How do you grip a protein surface where long, positively charged side chains are mixed in with greasy ones? The site in question, on the ribonuclease P protein component from Magnetococcales, spreads lysines, arginines, leucines and phenylalanines across strands, helices and loops. A binder has to satisfy both kinds of chemistry at once.

The target sequence is: MQRDASFPRSSRILDGAEFKLVTSSGRKLGGRFFLLFARQVPLERSRLGITVSRKVGNAVVRNRIKRHLREFFRRQRPLLQRGYDWVVIARPQAGGAVAAGLQQDLVKLFAGFVHRD

The starting binder, an antibody Fv, is: VH: EVQLVESGPALVKPTQTLTLTCSFSGFSLSTDSNEISWIRQPPGKALEWLALIDISDYINYITYSSSLKTRLTISKDTSKSQVVLTMTNMDPVDTATYYCARRYNGPYEFFQGFDLWGRGTLVTVSS VL: QPVLTQPPSASGTPGQRVTISCSGSSSIIRRSDISWYQQVPGTAPKLLIYGNNKRPSGVPDRFSGSKSATSASLAISGLQSEDEADYYCAASNGRRGNGEVFGGGTKLTVL

In silico complex, binder last:
């Protein structure tokens, strides 16, 4: 039910060339359900690109995972270091995961980018 | 069980194109994050990284050495468990032992290093 | 012009502690994870250290790594004759065609 209307387009990576820049030059972390690429940028901004391959599931499943990622990033953005472009790629096994498992994986993946108070 | 084996010609003439194959086995392509790199070593000289490809079946992530990228193409065929490197316009200075090596990205860690190497294949470029 | 600089040689006697340095600019060393490889002549390299100071399973704890702002070090304590090999540092930060950058290597002789 909940939508991602509070996740503005300025916080999303929408351009294919920008996606490739993050995945080719960013640092890669592997999780249980997701891969995270993190590219430091000179501007004080944070953007998120999302890829959910068709191997993850049908459109309903893929949209559920995308929505979960956008909600996670919206809630975590104030806690994260600024000046990064992130790309998150859902692995095929994410399609069968419960929300708590997805959440735990994302918390662990982003742990190194959290501000200390 | 987990193996990498390089194959390709031992001798190549200058200007020819080199094609090398890395055969891999014992990897989980759907649940693990594995990357295969090609790395070369001229006789008596240092290691030089050439290219990297993620061998999973759900992404196509490739990176090339910036100094050699116009000469290099890396690809994969996951149904054959192979990674292929092509290098154009070979020159005697490209004479080296060519290795394929795996980088396993373990959970929640940056870079695990190249934890598995093939034995290497010597390629001589001579007329 | 090498991005990572290592001494070309090092030596020690059995039982000693030796260190091998790997230096570079602060921007490279600070932003990279450093790994170390051992290469016995005629064989493929073997990973000794990753993530600056972590050992893979099966590597003895007498091998250790550390990193500062402009350099990284591999330390070998309790030196043994089989440690005679070439040692390479490598840096990876995933930026622009630098999937991995290797140092020039250090030949360690066990006297």
């Amino acid at each position: 039910m909940q939508r991602d209307a509070s996740f503005p387009r300025s916080s999303r990576i929408l351009d294919g060339a920008e996606f490739k820049l993050v995945t080719s030059s960013g640092r890669k972390l592997g999780g249980r359900f997701f891969l995270l690429f993190a590219r430091q940028v000179p501007l004080e901004r944070s953007r998120l690109g999302i890829t959910v391959s068709r191997k993850v599931g049908n459109a309903v499943v893929r949209n559920r995972i995308k929505r979960h990622l956008r909600e996670f990033f919206r809630r975590q953005r104030p806690l994260l270091q600024r000046g990064y472009d992130w790309v998150v790629i859902a692995r095929p096994q994410a399609g069968g995961a419960v929300a708590a498992g997805l959440q735990q994986d994302l918390v662990k993946l982003f742990a190194g980018f959290v501000h200390r108070d | 069980e987990v193996q990498l084996v390089e194959s390709g010609p031992a001798l190549v003439k200058p200007t020819q194109t080199l094609t090398l194959t890395c055969s891999f086995s014992g990897f989980s392509l759907s649940t693990d994050s594995n990357e295969i790199s090609w790395i070369r070593q001229p006789p008596g000289k240092a290691l030089e990284w050439l290219a990297l490809i993620d061998i999973s079946d759900y992404i196509n992530y490739i990176t090339y050495s910036s100094s050699l990228k116009t000469r290099l193409t890396i690809s994969k065929d996951t149904s054959k468990s192979q990674v292929v490197l092509t290098m154009t316009n070979m020159d005697p200075v490209d004479t080296a032992t060519y290795y394929c090596a795996r980088r396993y990205n373990g959970p929640y860690e940056f870079f695990q290093g190249f934890d598995l190497w093939g034995r290497g294949t010597l390629v001589t470029v001579s007329s | 012009q090498p991005v990572l600089t290592q001494p070309p040689s090092a030596s020690g006697t059995p039982g000693q502690r030796v260190t091998i340095s790997c230096s570079g600019s602060s921007s490279i060393i600070r932003r990279s994870d450093i790994s170390w490889y051992q290469q016995v002549p005629g064989t493929a390299p073997k990973l000794l250290i990753y993530g600056n100071n972590k050992r893979p399973s099966g590597v003895p704890d007498r091998f250790s790594g550390s990193k500062s702002a402009t350099s990284a070090s591999l330390a070998i304590s309790g030196l043994q004759s089989e440690d005679e090999a070439d040692y390479y540092c490598a840096a990876s930060n995933g930026r622009r065609g630098n999937g991995e950058v290797f140092g020039g290597g250090t030949k360690l002789t066990v006297l």

Residues are numbered sequentially along each chain, not by an antibody scheme. All structures and outcomes here are computed, and none has been tested at the bench. Each design is compared with the parent sequence, meaning the best one up to that point.

Q: Light-chain N98, in CDR-L3, has no steady contact with the target. Is N98Q expected to keep, gain or lose binding?

A: It is likely to keep it. The glutamine finds no partner either, so a slightly longer amide seems to matter little here. The parent sequence stays.

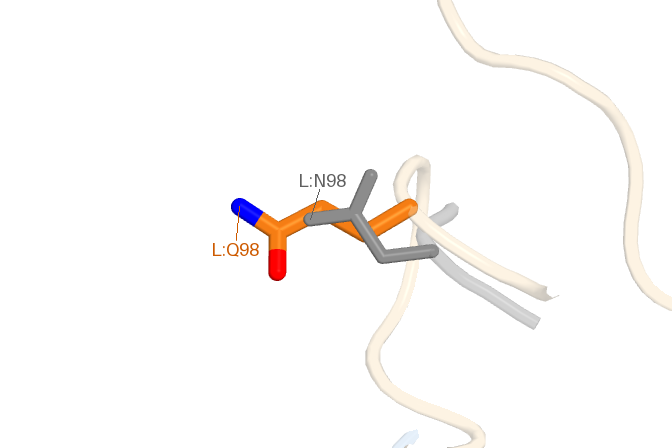
Light-chain N98Q, with no target residue near enough to draw; close-ups show old side chains in gray, new ones in orange and target residues in blue. In every panel, a dashed line is a polar contact in that particular model; the text goes by what most predictions agree on, which may be fewer bonds.

Q: Heavy-chain D57, in CDR-H2, makes a salt bridge and a backbone hydrogen bond with target K55. Is D57L good or bad news?

A: Bad news: predicted binding falls sharply, and the antibody has no reliable placement. A greasy leucine is probably a poor neighbor for the lysine's charged tip. The replacement is dropped.

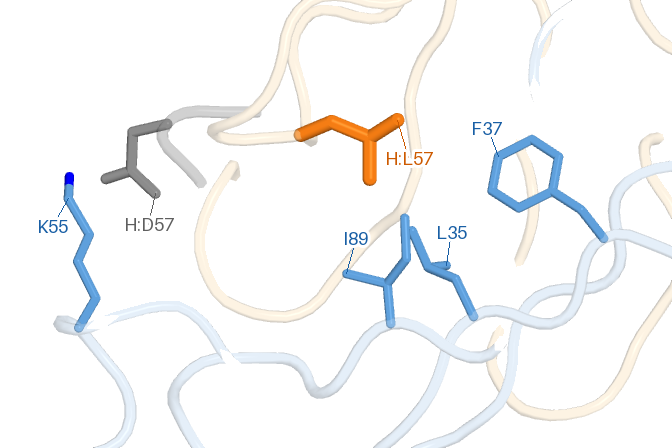
Heavy-chain D57L laid onto the parent's pose, with target L35, F37, K55 and I89.

Q: Heavy-chain Y108, in CDR-H3, lies against target G31, D105, K108 and L109, hydrogen bonds to D105 and pairs backbones with G30. How does changing it along with the K55 partner, in heavy-chain D57N+Y108F, affect affinity?

A: It probably leaves it about unchanged, so the parent sequence stays. N57 rests against target K55, F108 moves to target R32, and light-chain N93 picks up target R27 and K28. Neither the salt bridge nor the tyrosine hydroxyl looks indispensable, though the new contacts may be compensating.

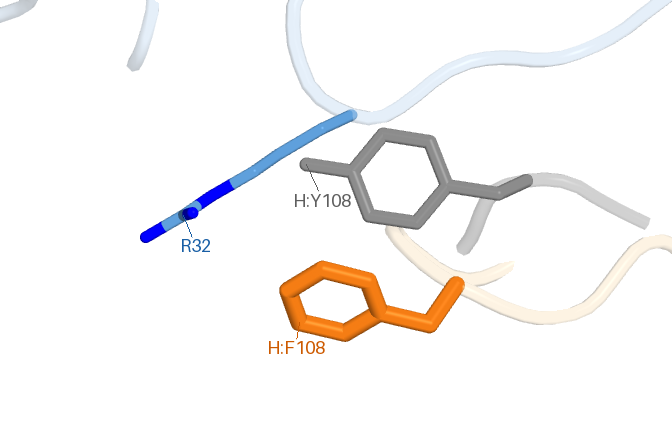
Heavy-chain Y108F with target R32, the old binder laid onto the new pose.

Q: Heavy-chain E35, in CDR-H1, forms a salt bridge with target K28, while light-chain N93 only grazes target S25. Should heavy-chain E35P + light-chain N93S keep, gain or lose binding?

A: It is likely to lose a great deal, and is discarded. No convincing complex emerges. Proline removes the charge pair and may distort the backbone, making it the likelier cause, but the two replacements are not tested apart.

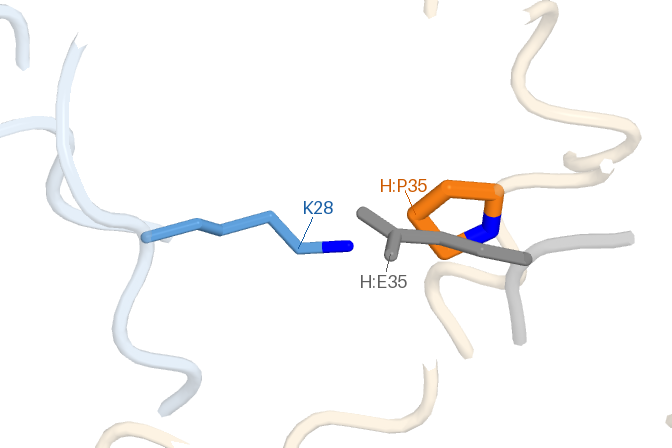
Heavy-chain E35P with target K28.

Q: Heavy-chain D32 has a backbone hydrogen bond with target R91, and heavy-chain P107 just brushes target G30. What news does D32S+P107I bring?

A: Good news: predicted binding rises, and this becomes the parent sequence. I107 settles against target G31, while S32 only skims R91. Heavy-chain S30 gains a backbone hydrogen bond with target Q93, and heavy-chain I59 reaches target L35. A branched hydrophobe plausibly covers the exposed glycine better than proline does, though either replacement could be responsible.

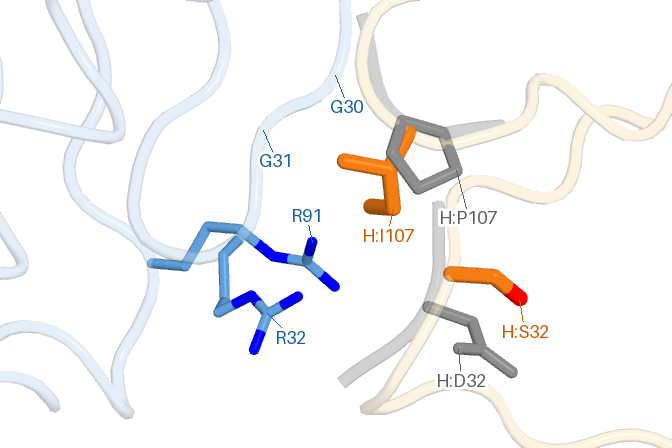
Heavy-chain D32S+P107I with target G30, G31, R32 and R91.

Q: Heavy-chain Y108 still pairs with the target G30 backbone, hydrogen bonds to D105 and covers G31, K108 and L109. How does Y108D change affinity?

A: It probably lowers it greatly, so the tyrosine stays. The aspartate holds no lasting contact, and heavy-chain I107 now meets target R32. Since phenylalanine was tolerated in an earlier pair, the likely problems are the missing ring and an acid introduced near target D105.

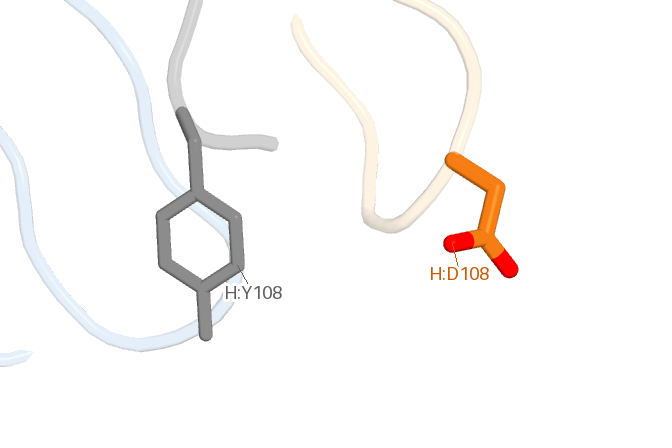
Heavy-chain Y108D, the old binder laid onto the new pose, with no target residue near enough to draw.

Q: Beside heavy-chain D57 and its salt bridge to target K55, heavy-chain Y58 nestles against target L35, R91 and P92 and hydrogen bonds to R91. Is D57M+Y58E expected to keep, gain or lose binding?

A: A large loss is likely, and the pair is set aside. The binding geometry becomes uncertain. Methionine repeats the nonpolar chemistry of leucine at 57, and glutamate, however attractive to an arginine, presumably cannot replace a ring against leucine and proline. Either could do the damage.

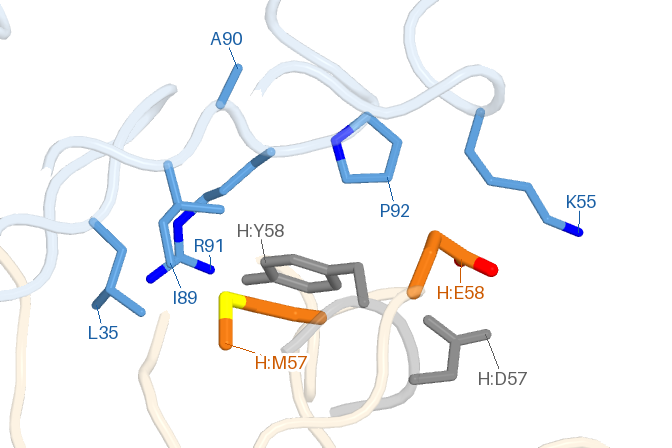
Heavy-chain D57M+Y58E with target L35, K55, I89, A90, R91 and P92.

Q: Heavy-chain F111 has no steady target contact, whereas heavy-chain Y58 touches target L35, R91 and P92. Is Y58R+F111E good or bad news?

A: Bad news: predicted binding suffers heavily, with no dependable pose, and the parent sequence stands. Arginine would bring positive charge toward target R91 and K55. F111 may also support CDR-H3 from within, so the blame cannot be assigned.

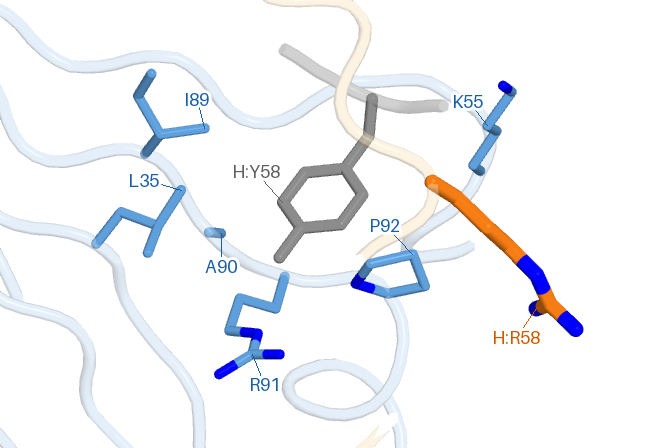
Heavy-chain Y58R with target L35, K55, I89, A90, R91 and P92.

Q: Light-chain G94, in CDR-L3, makes only glancing contact with target S25 and R27. What does G94E do to affinity?

A: It probably leaves it much the same, and is not kept. E94 forms a salt bridge with target R27 and heavy-chain Y58 reaches target I89, but heavy-chain S30 loses its bond to target Q93. An exposed charge pair may barely repay the cost of shedding water.

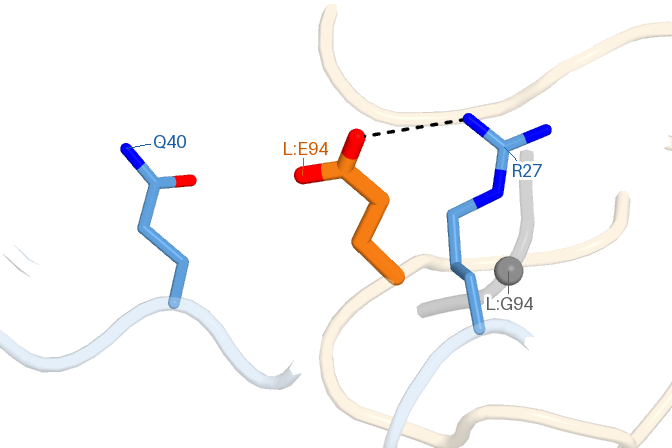
Light-chain G94E with target R27 and Q40.

Q: Heavy-chain S32 skims target R91, and heavy-chain Y108 spans target G30, G31, D105, K108 and L109. Will S32N+Y108L keep, gain or lose predicted binding?

A: It is likely to lose much of it, and is dropped. The antibody cannot be placed with confidence. Leucine is hydrophobic but lacks a flat face, which fits a preference for an aromatic ring at 108, although S32N may contribute.

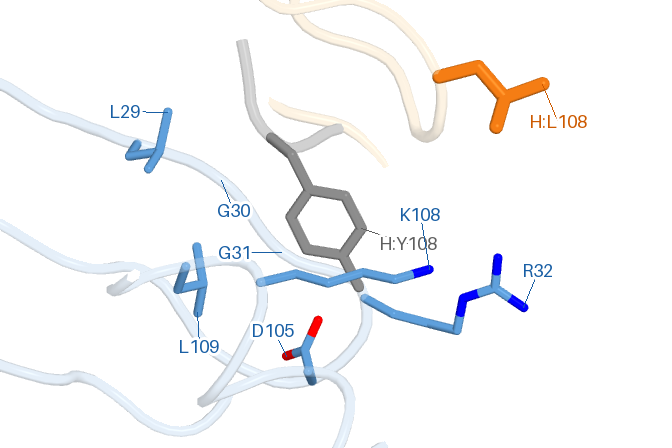
Heavy-chain Y108L laid onto the parent's pose, with target L29, G30, G31, R32, D105, K108 and L109.

Q: Heavy-chain E109 lightly touches target L29, as light-chain G94 does target S25 and R27. What is the news for heavy-chain E109S + light-chain G94R?

A: Neutral news: predicted binding holds about level, and the parent sequence stays. S109 remains marginal. R94 lies along target R27 with a backbone hydrogen bond, and light-chain R95 bonds to target Q40. With both charges tolerated at 94, that position appears undemanding.

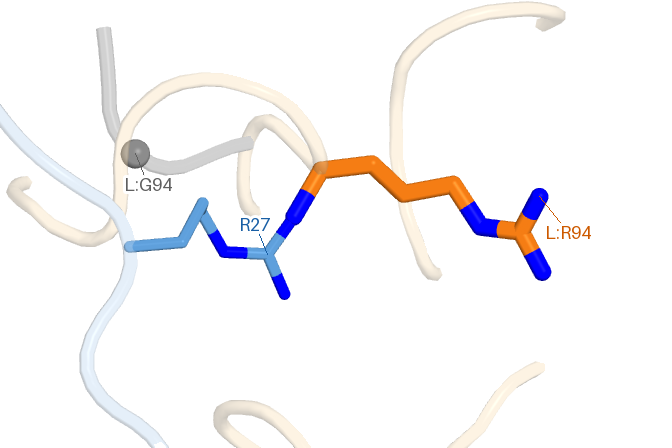
Light-chain G94R with target R27, the old binder laid onto the new pose.

Q: Neither heavy-chain N105, in CDR-H3, nor light-chain N98 steadily touches the target. How does heavy-chain N105Q + light-chain N98Q change affinity?

A: It probably raises it, and both replacements are carried forward. Q105 hydrogen bonds to the backbone of target K28, while Q98 still has no partner. Heavy-chain Y58 gains target I89, though heavy-chain S33 and I59 let go of target K28 and L35, respectively. Since N98Q alone was neutral earlier, the extra reach of Q105 is the likely explanation.

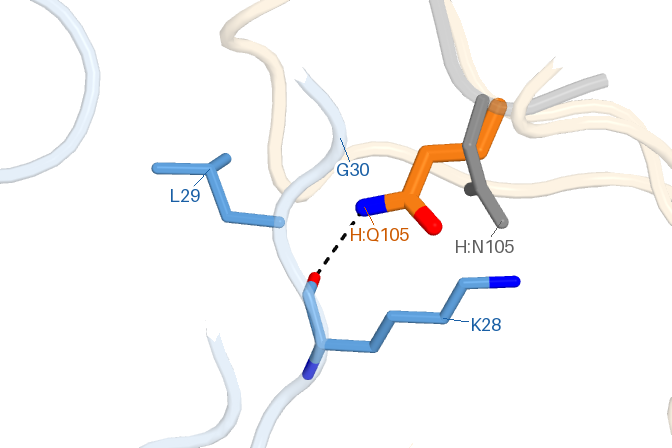
Heavy-chain N105Q with target K28, L29 and G30.

Q: Heavy-chain G113, also in CDR-H3, has no lasting target contact. Is G113Y expected to keep, gain or lose binding?

A: It is likely to gain, and joins the parent sequence. The tyrosine makes no steady target contact, so the contacts offer no direct explanation; it may brace the loop. Heavy-chain S33 regains target K28, light-chain G94 pairs backbones with that same lysine, and heavy-chain Y61 reaches target I89. Meanwhile, heavy-chain D57 loses its salt bridge and heavy-chain I59 leaves target F37.

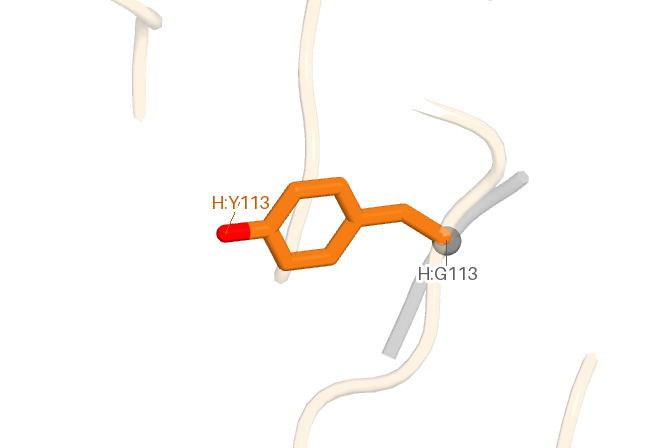
Heavy-chain G113Y, with no target residue near enough to draw.

Q: Heavy-chain S33 hydrogen bonds to target K28, and heavy-chain Y61, in CDR-H2, covers target T23, F37 and I89. Is S33A+Y61V good or bad news?

A: Bad news: predicted binding drops steeply, and the design is discarded. The antibody sits differently, with neither new residue holding the target. Alanine lacks the hydroxyl and valine is probably too short for the hydrophobic patch, but their effects cannot be separated.

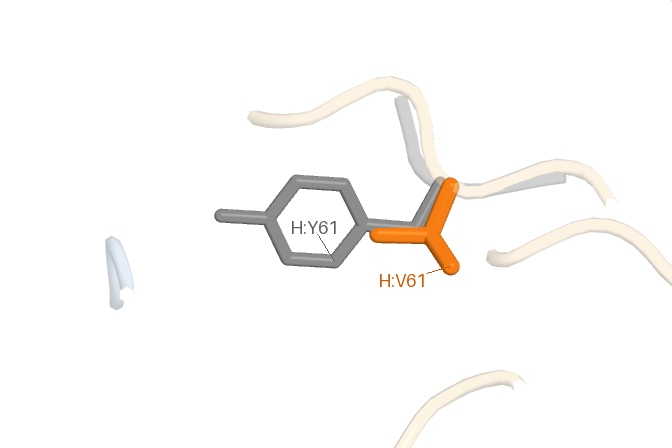
Heavy-chain S33A+Y61V at position 61, the old binder laid onto the new pose, with no target residue near enough to draw.

The best design overall carries heavy-chain D32S+N105Q+P107I+G113Y and light-chain N98Q. It is predicted to bind far better than the start, with a confidently modelled interface.

Its sequence is: VH: EVQLVESGPALVKPTQTLTLTCSFSGFSLSTSSNEISWIRQPPGKALEWLALIDISDYINYITYSSSLKTRLTISKDTSKSQVVLTMTNMDPVDTATYYCARRYQGIYEFFQYFDLWGRGTLVTVSS VL: QPVLTQPPSASGTPGQRVTISCSGSSSIIRRSDISWYQQVPGTAPKLLIYGNNKRPSGVPDRFSGSKSATSASLAISGLQSEDEADYYCAASNGRRGQGEVFGGGTKLTVL

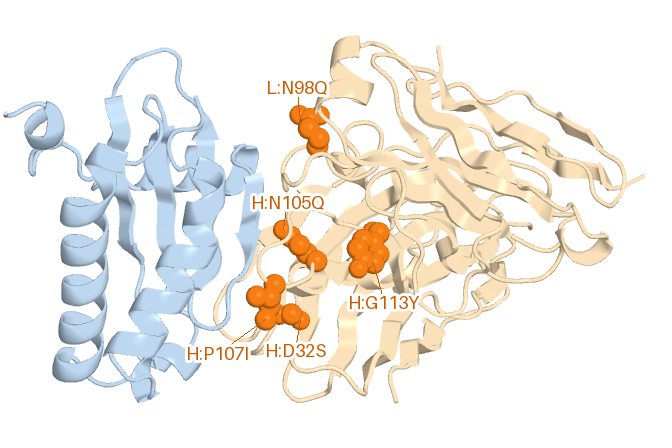
The final complex, with the target pale blue, the binder pale orange and side chains that differ from the start as orange spheres.

So what does this target want? The predictions favor aromatic rings on its hydrophobic patches: heavy-chain Y108 over target G31, K108 and L109, heavy-chain Y58 against target L35, R91 and P92, and heavy-chain Y61 on target T23, F37 and I89. The evidence is most direct at 108, since the other two were changed only in pairs. Heavy-chain F110, never varied, adds a ring against target L29 and F113.

Around target K28, the favored designs supply polar partners: an acid at heavy-chain 35, a hydroxyl at 33 and a glutamine at 105 long enough to reach the backbone. They also carry isoleucine at heavy-chain 107 and tyrosine at 113, the latter apparently acting indirectly.

The predictions argue against greasy side chains at heavy-chain 57, swapping the contact rings for charged or aliphatic residues, and probably proline at heavy-chain 35. Basic as this target is, an added salt bridge does not guarantee better predicted binding.